Interface mutations in a minibinder against a pyridoxamine 5'-phosphate oxidase domain protein

A binder at this site has to cover methionine and phenylalanine side chains while accommodating the charged residues and exposed backbone groups around them. The target is a pyridoxamine 5'-phosphate oxidase N-terminal domain-containing protein from Candidatus Omnitrophota, possibly represented here by a single domain. The binder has 72 residues and three helices. Nothing has been assayed: all structures and effects on binding are model predictions.

Target sequence: MIFEAGMGYLATCDADQPRVRAMMPVMGDDGRLLAATFPATKKIGQIAKNPKVEVCFVDRKLSHCRIEGKASVSQEQALKEELWNKQMMLRQFFSGPEDPAFILIVIVPSRISLMNIGDKGYTEVPLA

Starting binder: SEAREQLIREQLENAMAALSALMQDFDEEERKRMLKELAELRAKAGSSENYLELLQKFLDKYEAKAAELRSN

Modelled complex:
């Protein structure tokens, strides 16, 4: 799946100013995207004021996936434990799923589109 | 300082994204070896700044290995 290859980026709104940073959300068990972040980063305040986001995943075959959605900031323990078990490398950044510095970004997708090299336009992926 | 701490957090977050992406280029056996190596680096880091330096070297090494795998 495109989410599992290449690099990912998360776009947020700072009022009318777009902001973007590298981020690798993973698909959670219920179809929401989950990503870890640190407290007191600018995206947290941006998401709190405007939840509209877009994620772009780009693979090394010149394909990319765009995911529009709405984000929220969460510390829901069950979701933190889910991500903890899906991304073993988090152990090198946080002390455990209960670490207060371990903040979740939860993204509910609303539109997914793909473009492969040679395509004439984006293809929408049906949401489940 | 507050500005310095913010920069470190952003750099750690970027490293986290880069590691997540990079690990997808390797099979499960190599990922386990990478995670063990990362744990050793974190254990010997004396500060977040030192950890970032060690992470950059780690990323450079494994990005080169990933590029070799793609060329074969």
């Amino acid at each position: 799946m495109i989410f599992e290859a290449g690099m990912g980026y998360l776009a947020t709104c700072d009022a009318d100013q777009p902001r973007v940073r590298a981020m690798m959300p993973v698909m959670g068990d219920d179809g929401r995207l989950l990503a870890a972040t640190f407290p007191a980063t600018k995206k947290i305040g941006q998401i709190a004021k405007n939840p509209k986001v877009e994620v772009c995943f780009v693979d090394r075959k010149l394909s990319h996936c765009r995911i529009e959605g709405k984000a929220s900031v969460s510390q829901e323990q069950a979701l933190k434990e889910e991500l903890w078990n899906k991304q073993m490398m988090l152990r090198q950044f946080f002390s455990g799923p209960e670490d207060p510095a371990f903040i979740l970004i939860v993204i509910v997708p609303s539109r997914i589109s793909l473009m492969n090299i040679g395509d004439k336009g984006y293809t929408e992926v049906p949401l489940a | 300082s507050e500005a310095r701490e913010q920069l470190i957090r952003e750099q750690l977050e970027n490293a986290m994204a880069a590691l997540s992406a990079l690990m997808q280029d390797f099979d499960e056996e190599e990922r386990k070896r990478m995670l063990k190596e990362l744990a050793e680096l974190r254990a010997k880091a004396g500060s977040s700044e030192n950890y970032l330096e060690l992470l950059q070297k780690f990323l450079d090494k494994y990005e080169a290995k990933a590029a070799e795998l793609r060329s074969n």

Each mutant is made from the best design so far, called the baseline, and compared with it. Target residues are always marked as such, and all others belong to the binder.

Mutant 1. Q24Y replaces a helix 1 glutamine that rests against target E4 and hydrogen bonds to the backbone of target A5. In the model, the mutation appears to improve binding. Y24 gives up the hydrogen bond but lies against target E4, A5 and M24. Elsewhere, L38 reaches target M89, while M16 leaves target M89 and L90, and S20 loses its bond to target Q87. The ring's broader coverage probably outweighs these losses. Q24Y enters the baseline.

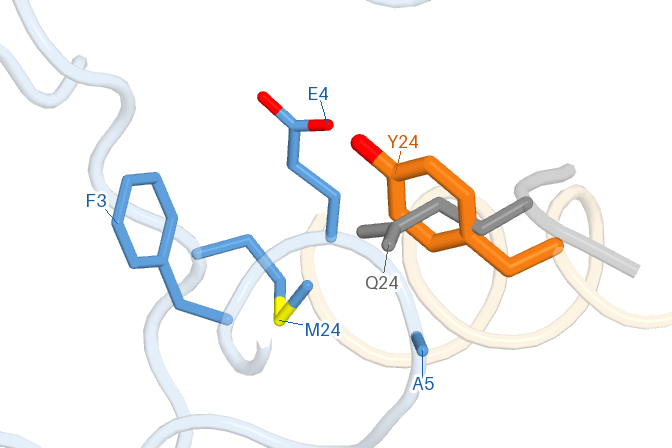
Q24Y beside target F3, E4, A5 and M24, with the old side chain gray, the new one orange and target residues blue. Each close-up shows one of several predicted models, with close polar atoms joined by dashes; a bond that most other predictions lack is treated as absent in the text.

Mutant 2. E10R and L19K alter helix 1, where E10 grazes target T41 and K42, and L19 sits against target M89 and F93. The mutant is predicted to lose much of its affinity. It cannot be placed reliably on the target. Burying lysine in a nonpolar patch is a plausible cause, although the charge reversal near target K42 may contribute. Neither mutation is kept.

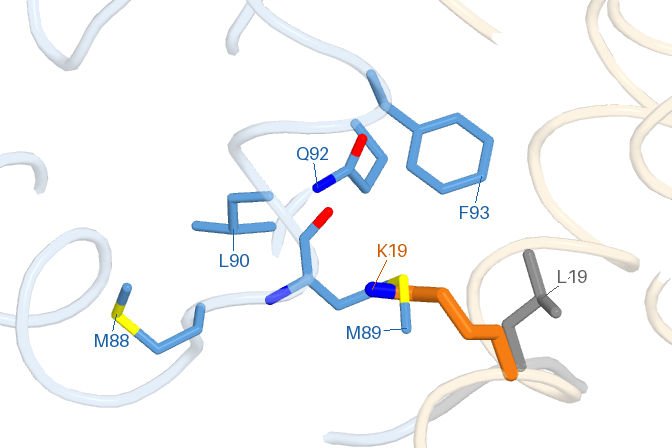
L19K overlaid on the earlier design's pose, with target M88, M89, L90, Q92 and F93.

Mutant 3. D25E lengthens the helix 1 side chain that forms a salt bridge with target R60. As modelled, the mutant looks like a worse binder than the baseline. The salt bridge survives, but packing shifts: M23 and L38 leave target M89 and Y24 leaves target A5, while M16 meets target M89 and L90, and L35 meets target M88. Accommodating the extra methylene may nudge the helix out of position. D25 stays.

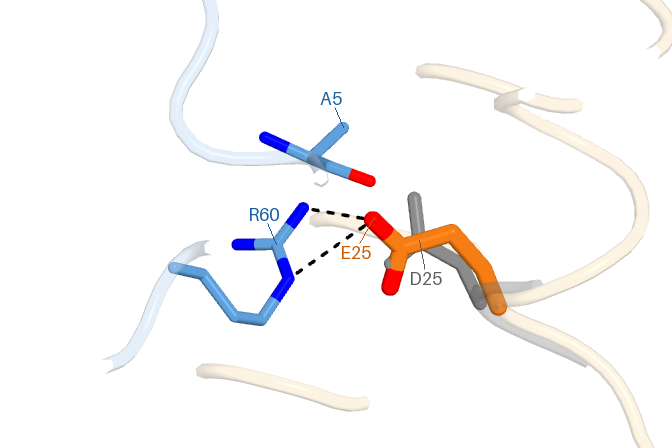
D25E with target A5 and R60.

Mutant 4. Y24K removes the ring lying on target E4, A5 and M24. R42N shortens a helix 2 arginine that contacts target Q92 and hydrogen bonds to the backbone of target R91 and F94. The model expects binding to fall sharply. Both new side chains only brush the target. Lost ring packing and lost hydrogen bonds are both likely costs, but their shares cannot be separated. The baseline stands.

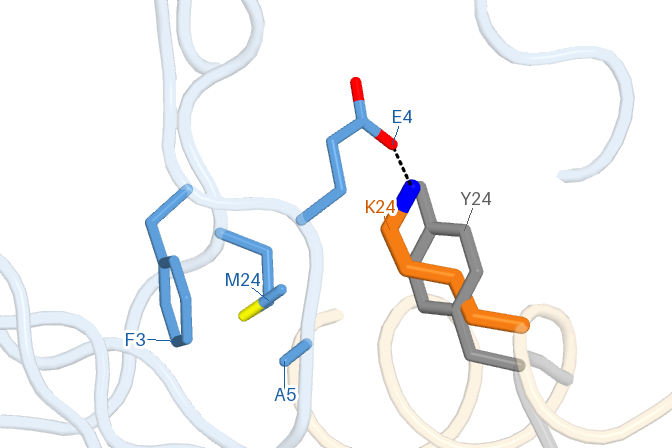
Y24K with target F3, E4, A5 and M24.

Mutant 5. L55R replaces a helix 3 leucine in contact with target F93. By prediction, it makes the binder far inferior to the baseline. No dependable bound arrangement emerges. A long, charged side chain is presumably hard to accommodate beside the phenyl ring, where it would have to shed water. The mutation is dropped.

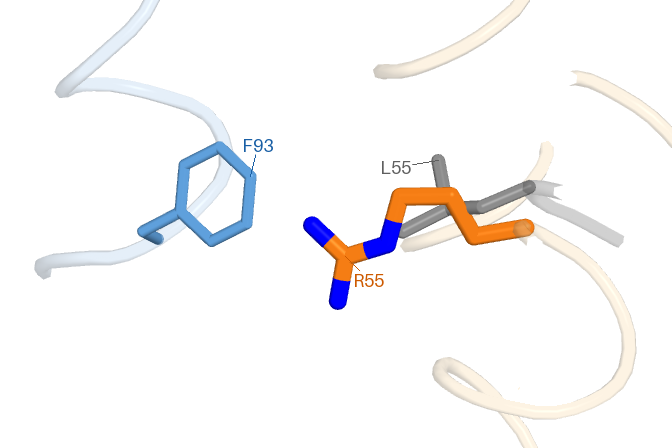
L55R with target F93.

Mutant 6. A15S adds a hydroxyl to a helix 1 alanine that touches target F93. The mutation appears to impair modelled binding. S15 has no persistent target contact, and M23 and L38 part from target M89, although S20 regains its bond to target Q87. A methyl group probably suits the aromatic ring better, and alanine also favors a helix more than serine does. A15 stays.

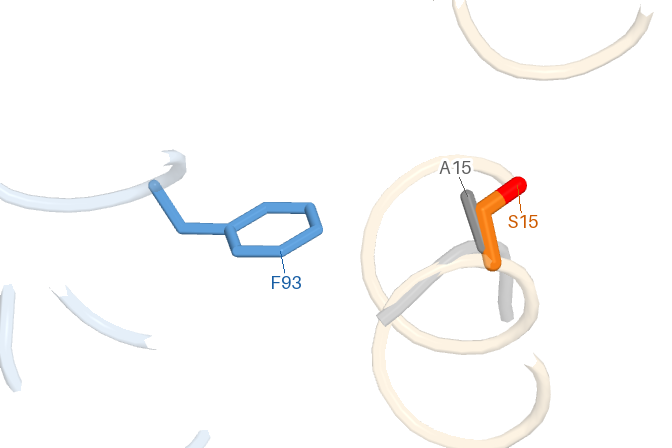
A15S with target F93.

Mutant 7. R9N replaces a helix 1 arginine that leans on target F38 and hydrogen bonds to the backbone of target P39. The mutant gains predicted affinity. Asparagine preserves both interactions. M16 now reaches target F38, Y51 meets target F93, and the L35 backbone bonds to target Q92, while E13 loses its packing against target T37. The shorter, neutral residue may do the same job with less flexibility to lose and less positive charge near the target's lysines. R9N is carried forward.

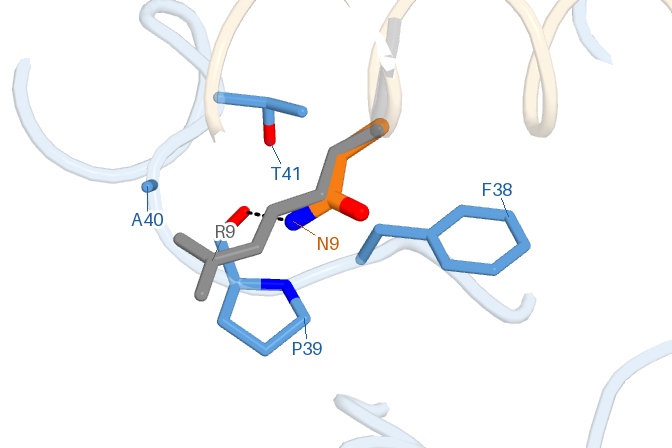
R9N with target F38, P39, A40 and T41.

Mutant 8. Y51A truncates the helix 3 tyrosine that hydrogen bonds to the backbone of target Q92 and rests on target F93. The model expects binding to fall steeply. Alanine makes no lasting contact, and R42 also loses its hold on target F93 and the backbone of target F94. This suggests that the tyrosine both binds directly and helps position the arginine. Y51 is retained.

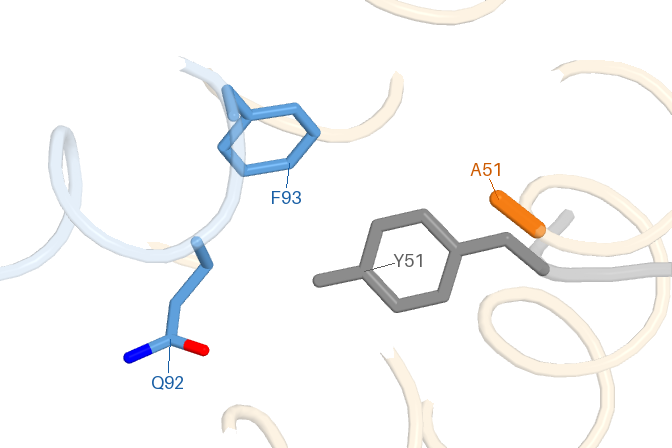
Y51A with target Q92 and F93.

Mutant 9. Y51V puts a branched aliphatic residue in place of the same tyrosine, next to target Q92 and F93. In computed binding, the mutant is far inferior to the baseline. Valine does not engage the target, and A15, M16 and L35 lose contacts with target F93, F94 and Q92, respectively. Nonpolar character alone seems insufficient without the tyrosine's reach or hydroxyl. The baseline is unchanged.

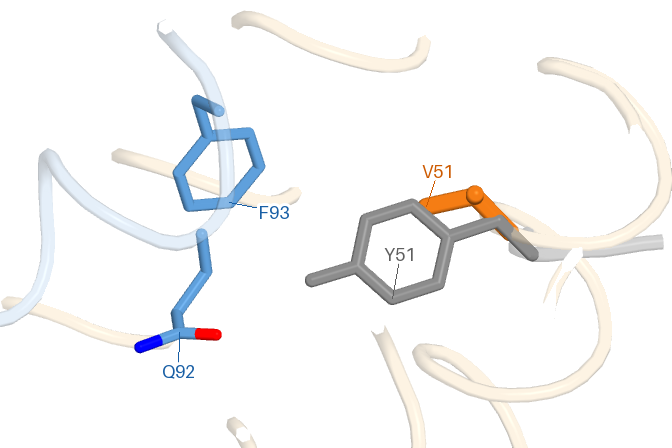
Y51V with target Q92 and F93.

Mutant 10. E13D and S20T both fall in helix 1. E13 hydrogen bonds to target T37, touches target F38 and forms a salt bridge with target K43, while S20 lies against target M24. Together the mutations appear to improve predicted binding. D13 keeps the glutamate's interactions, adding packing against target T37 and a hydrogen bond to the backbone of target F38. T20 stays on target M24, which Y24 also contacts, and E10 gains a bond to the backbone of target K42. The shorter acid may fit this segment more closely and threonine offers more nonpolar surface, but neither is tested alone. Both are kept.

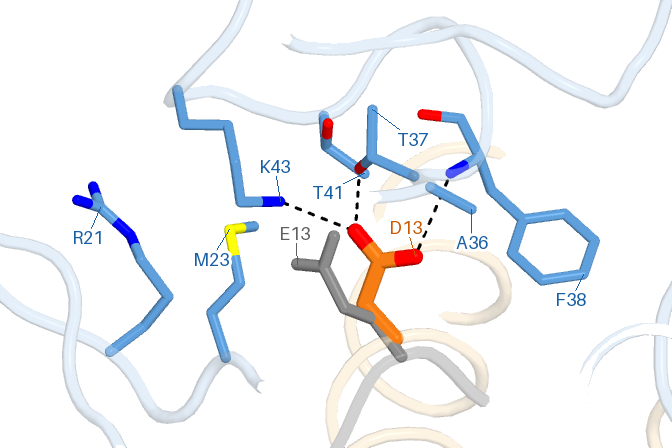
E13D with target A36, T37, F38, T41 and K43.

Mutant 11. N9F, Y24K, L38D and R42V are combined. In helix 1, N9 contacts target F38 and P39, and Y24 covers target E4, A5 and M24. In helix 2, L38 touches target M89 and Q92, and R42 engages target R91 through F94. The mutant is predicted to lose affinity heavily. Its position on the target is uncertain. Lost side-chain hydrogen bonds, loss of the tyrosine ring and a carboxylate beside methionine could all contribute. None of the mutations is kept.

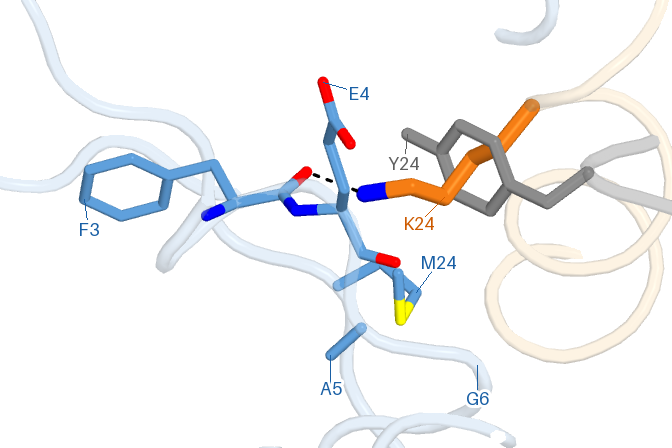
Y24K with target F3, E4, A5, G6 and M24.

Mutant 12. E10D, L12F, T20P and Y24F all lie in helix 1. E10 contacts target T41 and K42, L12 touches target F38 and F93, T20 meets target M24, and Y24 covers target E4, A5 and M24. In the model, this looks like a far worse binder than the baseline. No trustworthy complex is obtained. Proline is a natural suspect because it interrupts helical hydrogen bonding, though the other mutations cannot be cleared. The baseline stands.

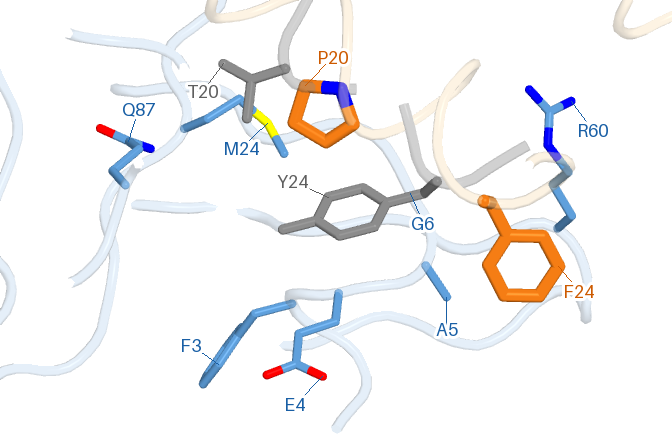
Y24F and T20P overlaid on the earlier design's pose, with target E4, A5, M24, R60 and Q87.

Mutant 13. G46P changes a loop glycine with no stable target contact, and Y51M replaces the tyrosine on target Q92 and F93. The model expects binding to fall. P46 also stays off the target, M51 only skims target Q92, and R42 slips off target F93. The predicted penalty is milder than for Y51A or Y51V, perhaps because methionine fills more space, although the proline and the newer baseline confound the comparison. Both mutations are dropped.

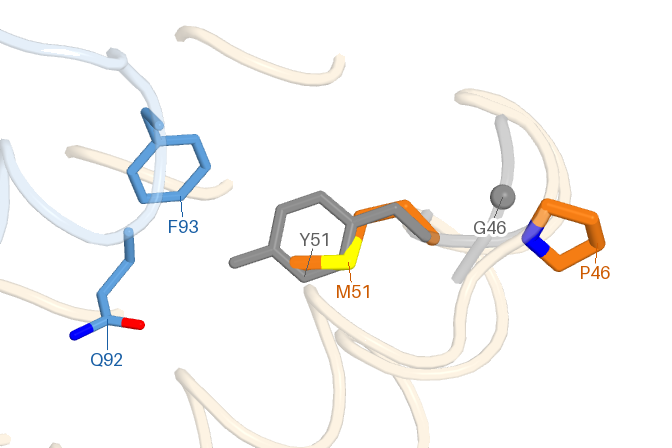
Y51M and G46P with target Q92 and F93.

Mutant 14. Q6G, E10Q and Y24W in helix 1 accompany R70A in helix 3. Q6 touches target K42, E10 contacts target T41 and K42, Y24 covers target E4, A5 and M24, and R70 lies against the like-charged target R60. The combination is computed to be far inferior to the baseline. W24 retains contact with target E4 and A5 and bonds to the former's backbone, but misses target M24. G6 and Q10 make only glancing contact, A70 has no steady partner, and D13 loses its bond to the backbone of target F38. Loosening at the start of helix 1 may outweigh any relief of charge repulsion, but no single mutation can be blamed. None is kept.

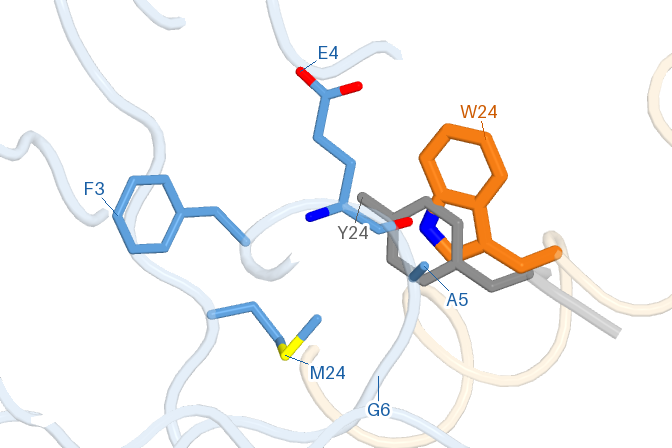
Y24W with target F3, E4, A5, G6 and M24.

Mutant 15. A18E, A39G, N50Q and L55A span the binder. A18 in helix 1 grazes target M7, and the A39 backbone in helix 2 bonds to target Q92. In helix 3, N50 has no steady partner and L55 touches target F93. The set appears to improve modelled binding. E18, G39 and Q50 behave like their predecessors and A55 loses its contact, so the contacts do not explain the gain. Leucine 55 is dispensable in this setting, suggesting that L55R suffers from added charge or bulk. All four mutations enter the baseline.

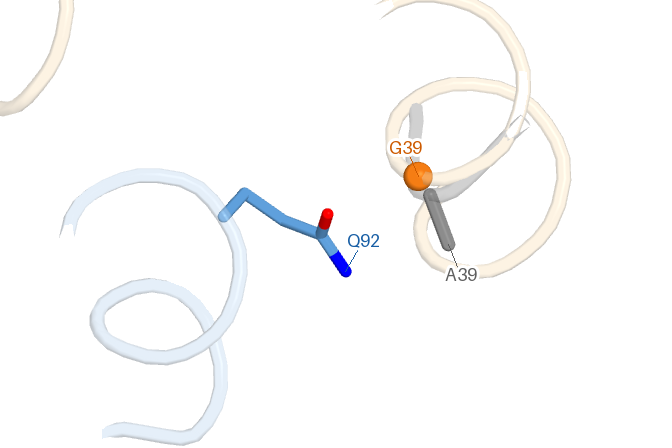
A39G with target Q92.

Mutant 16. Q6H and L19Y alter helix 1, where Q6 bonds to the backbone of target A40 and touches target K42, and L19 rests on target M89 and F93. The mutant shows a large loss of predicted affinity. H6 touches target A40 without the hydrogen bond, and Y19 keeps the leucine's partners. The missing bond or the bulkier, more polar ring may be responsible, but the small contact changes do not fully account for the loss. Neither mutation is kept.

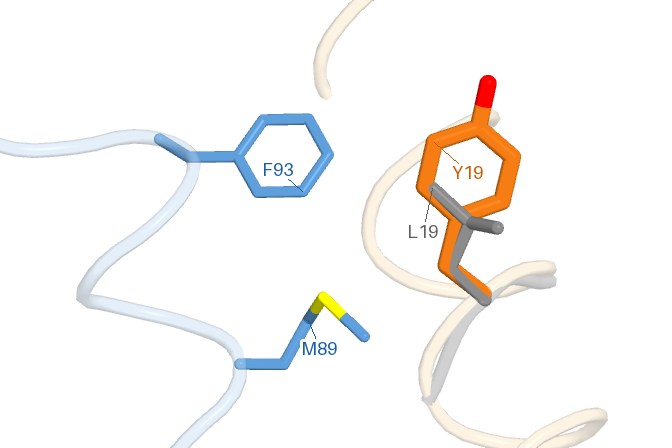
L19Y with target M89 and F93.

Mutant 17. D13Y, D25T, G39D and R42L are combined. D13 engages target T37, F38 and K43, D25 pairs with target R60, the G39 backbone bonds to target Q92, and R42 contacts target R91 through F93. As modelled, the mutant looks like a far worse binder than the baseline. No bound position is assigned with confidence. Removing the salt bridges along with the arginine's hydrogen bonding is a likely cause, though the individual effects are unresolved. The baseline is retained.

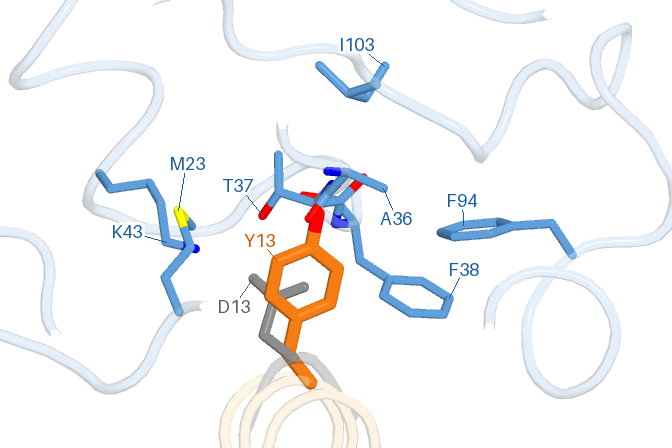
D13Y overlaid on the earlier design's pose, with target M23, A36, T37, F38 and K43.

The best design overall is mutant 15, which carries R9N, E13D, A18E, S20T, Q24Y, A39G, N50Q and L55A. It is predicted to bind far better than the starting binder, and its interface is modelled with confidence.

Final binder: SEAREQLINEQLDNAMAELTALMYDFDEEERKRMLKELGELRAKAGSSEQYLELAQKFLDKYEAKAAELRSN

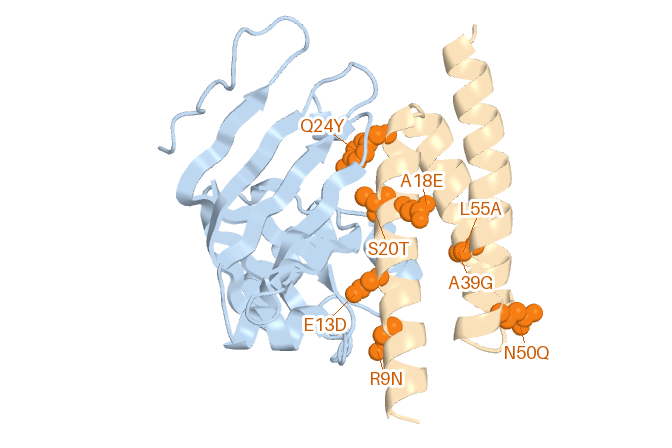
The final complex, with the target pale blue, the binder pale orange and side chains that differ from the start as orange spheres.

The predictions favor a nonpolar face over target F38, M89 and F93, supplied by L12, A15, M16, L19 and M23 on helix 1 and by L35 and L38 on helix 2. Alanine is preferred to serine at position 15. Alongside this face, T20, A21 and a tyrosine at position 24 cover target M24, with the tyrosine also reaching target E4.

Around that center, the predictions favor short polar side chains on helix 1: asparagine at 9 for the backbone of target P39, aspartate at 25 for target R60, and aspartate at 13 (introduced together with T20) for target T37, F38 and K43. The target backbone at R91 and Q92 seems to call for longer hydrogen bond donors, namely tyrosine at 51 and, on evidence from combined mutations only, arginine at 42. The predictions argue against smaller residues at 51, a longer acid at 25 and arginine at 55. Less directly, they also disfavor charge at 19 or 38, lysine at 24 and proline within helix 1.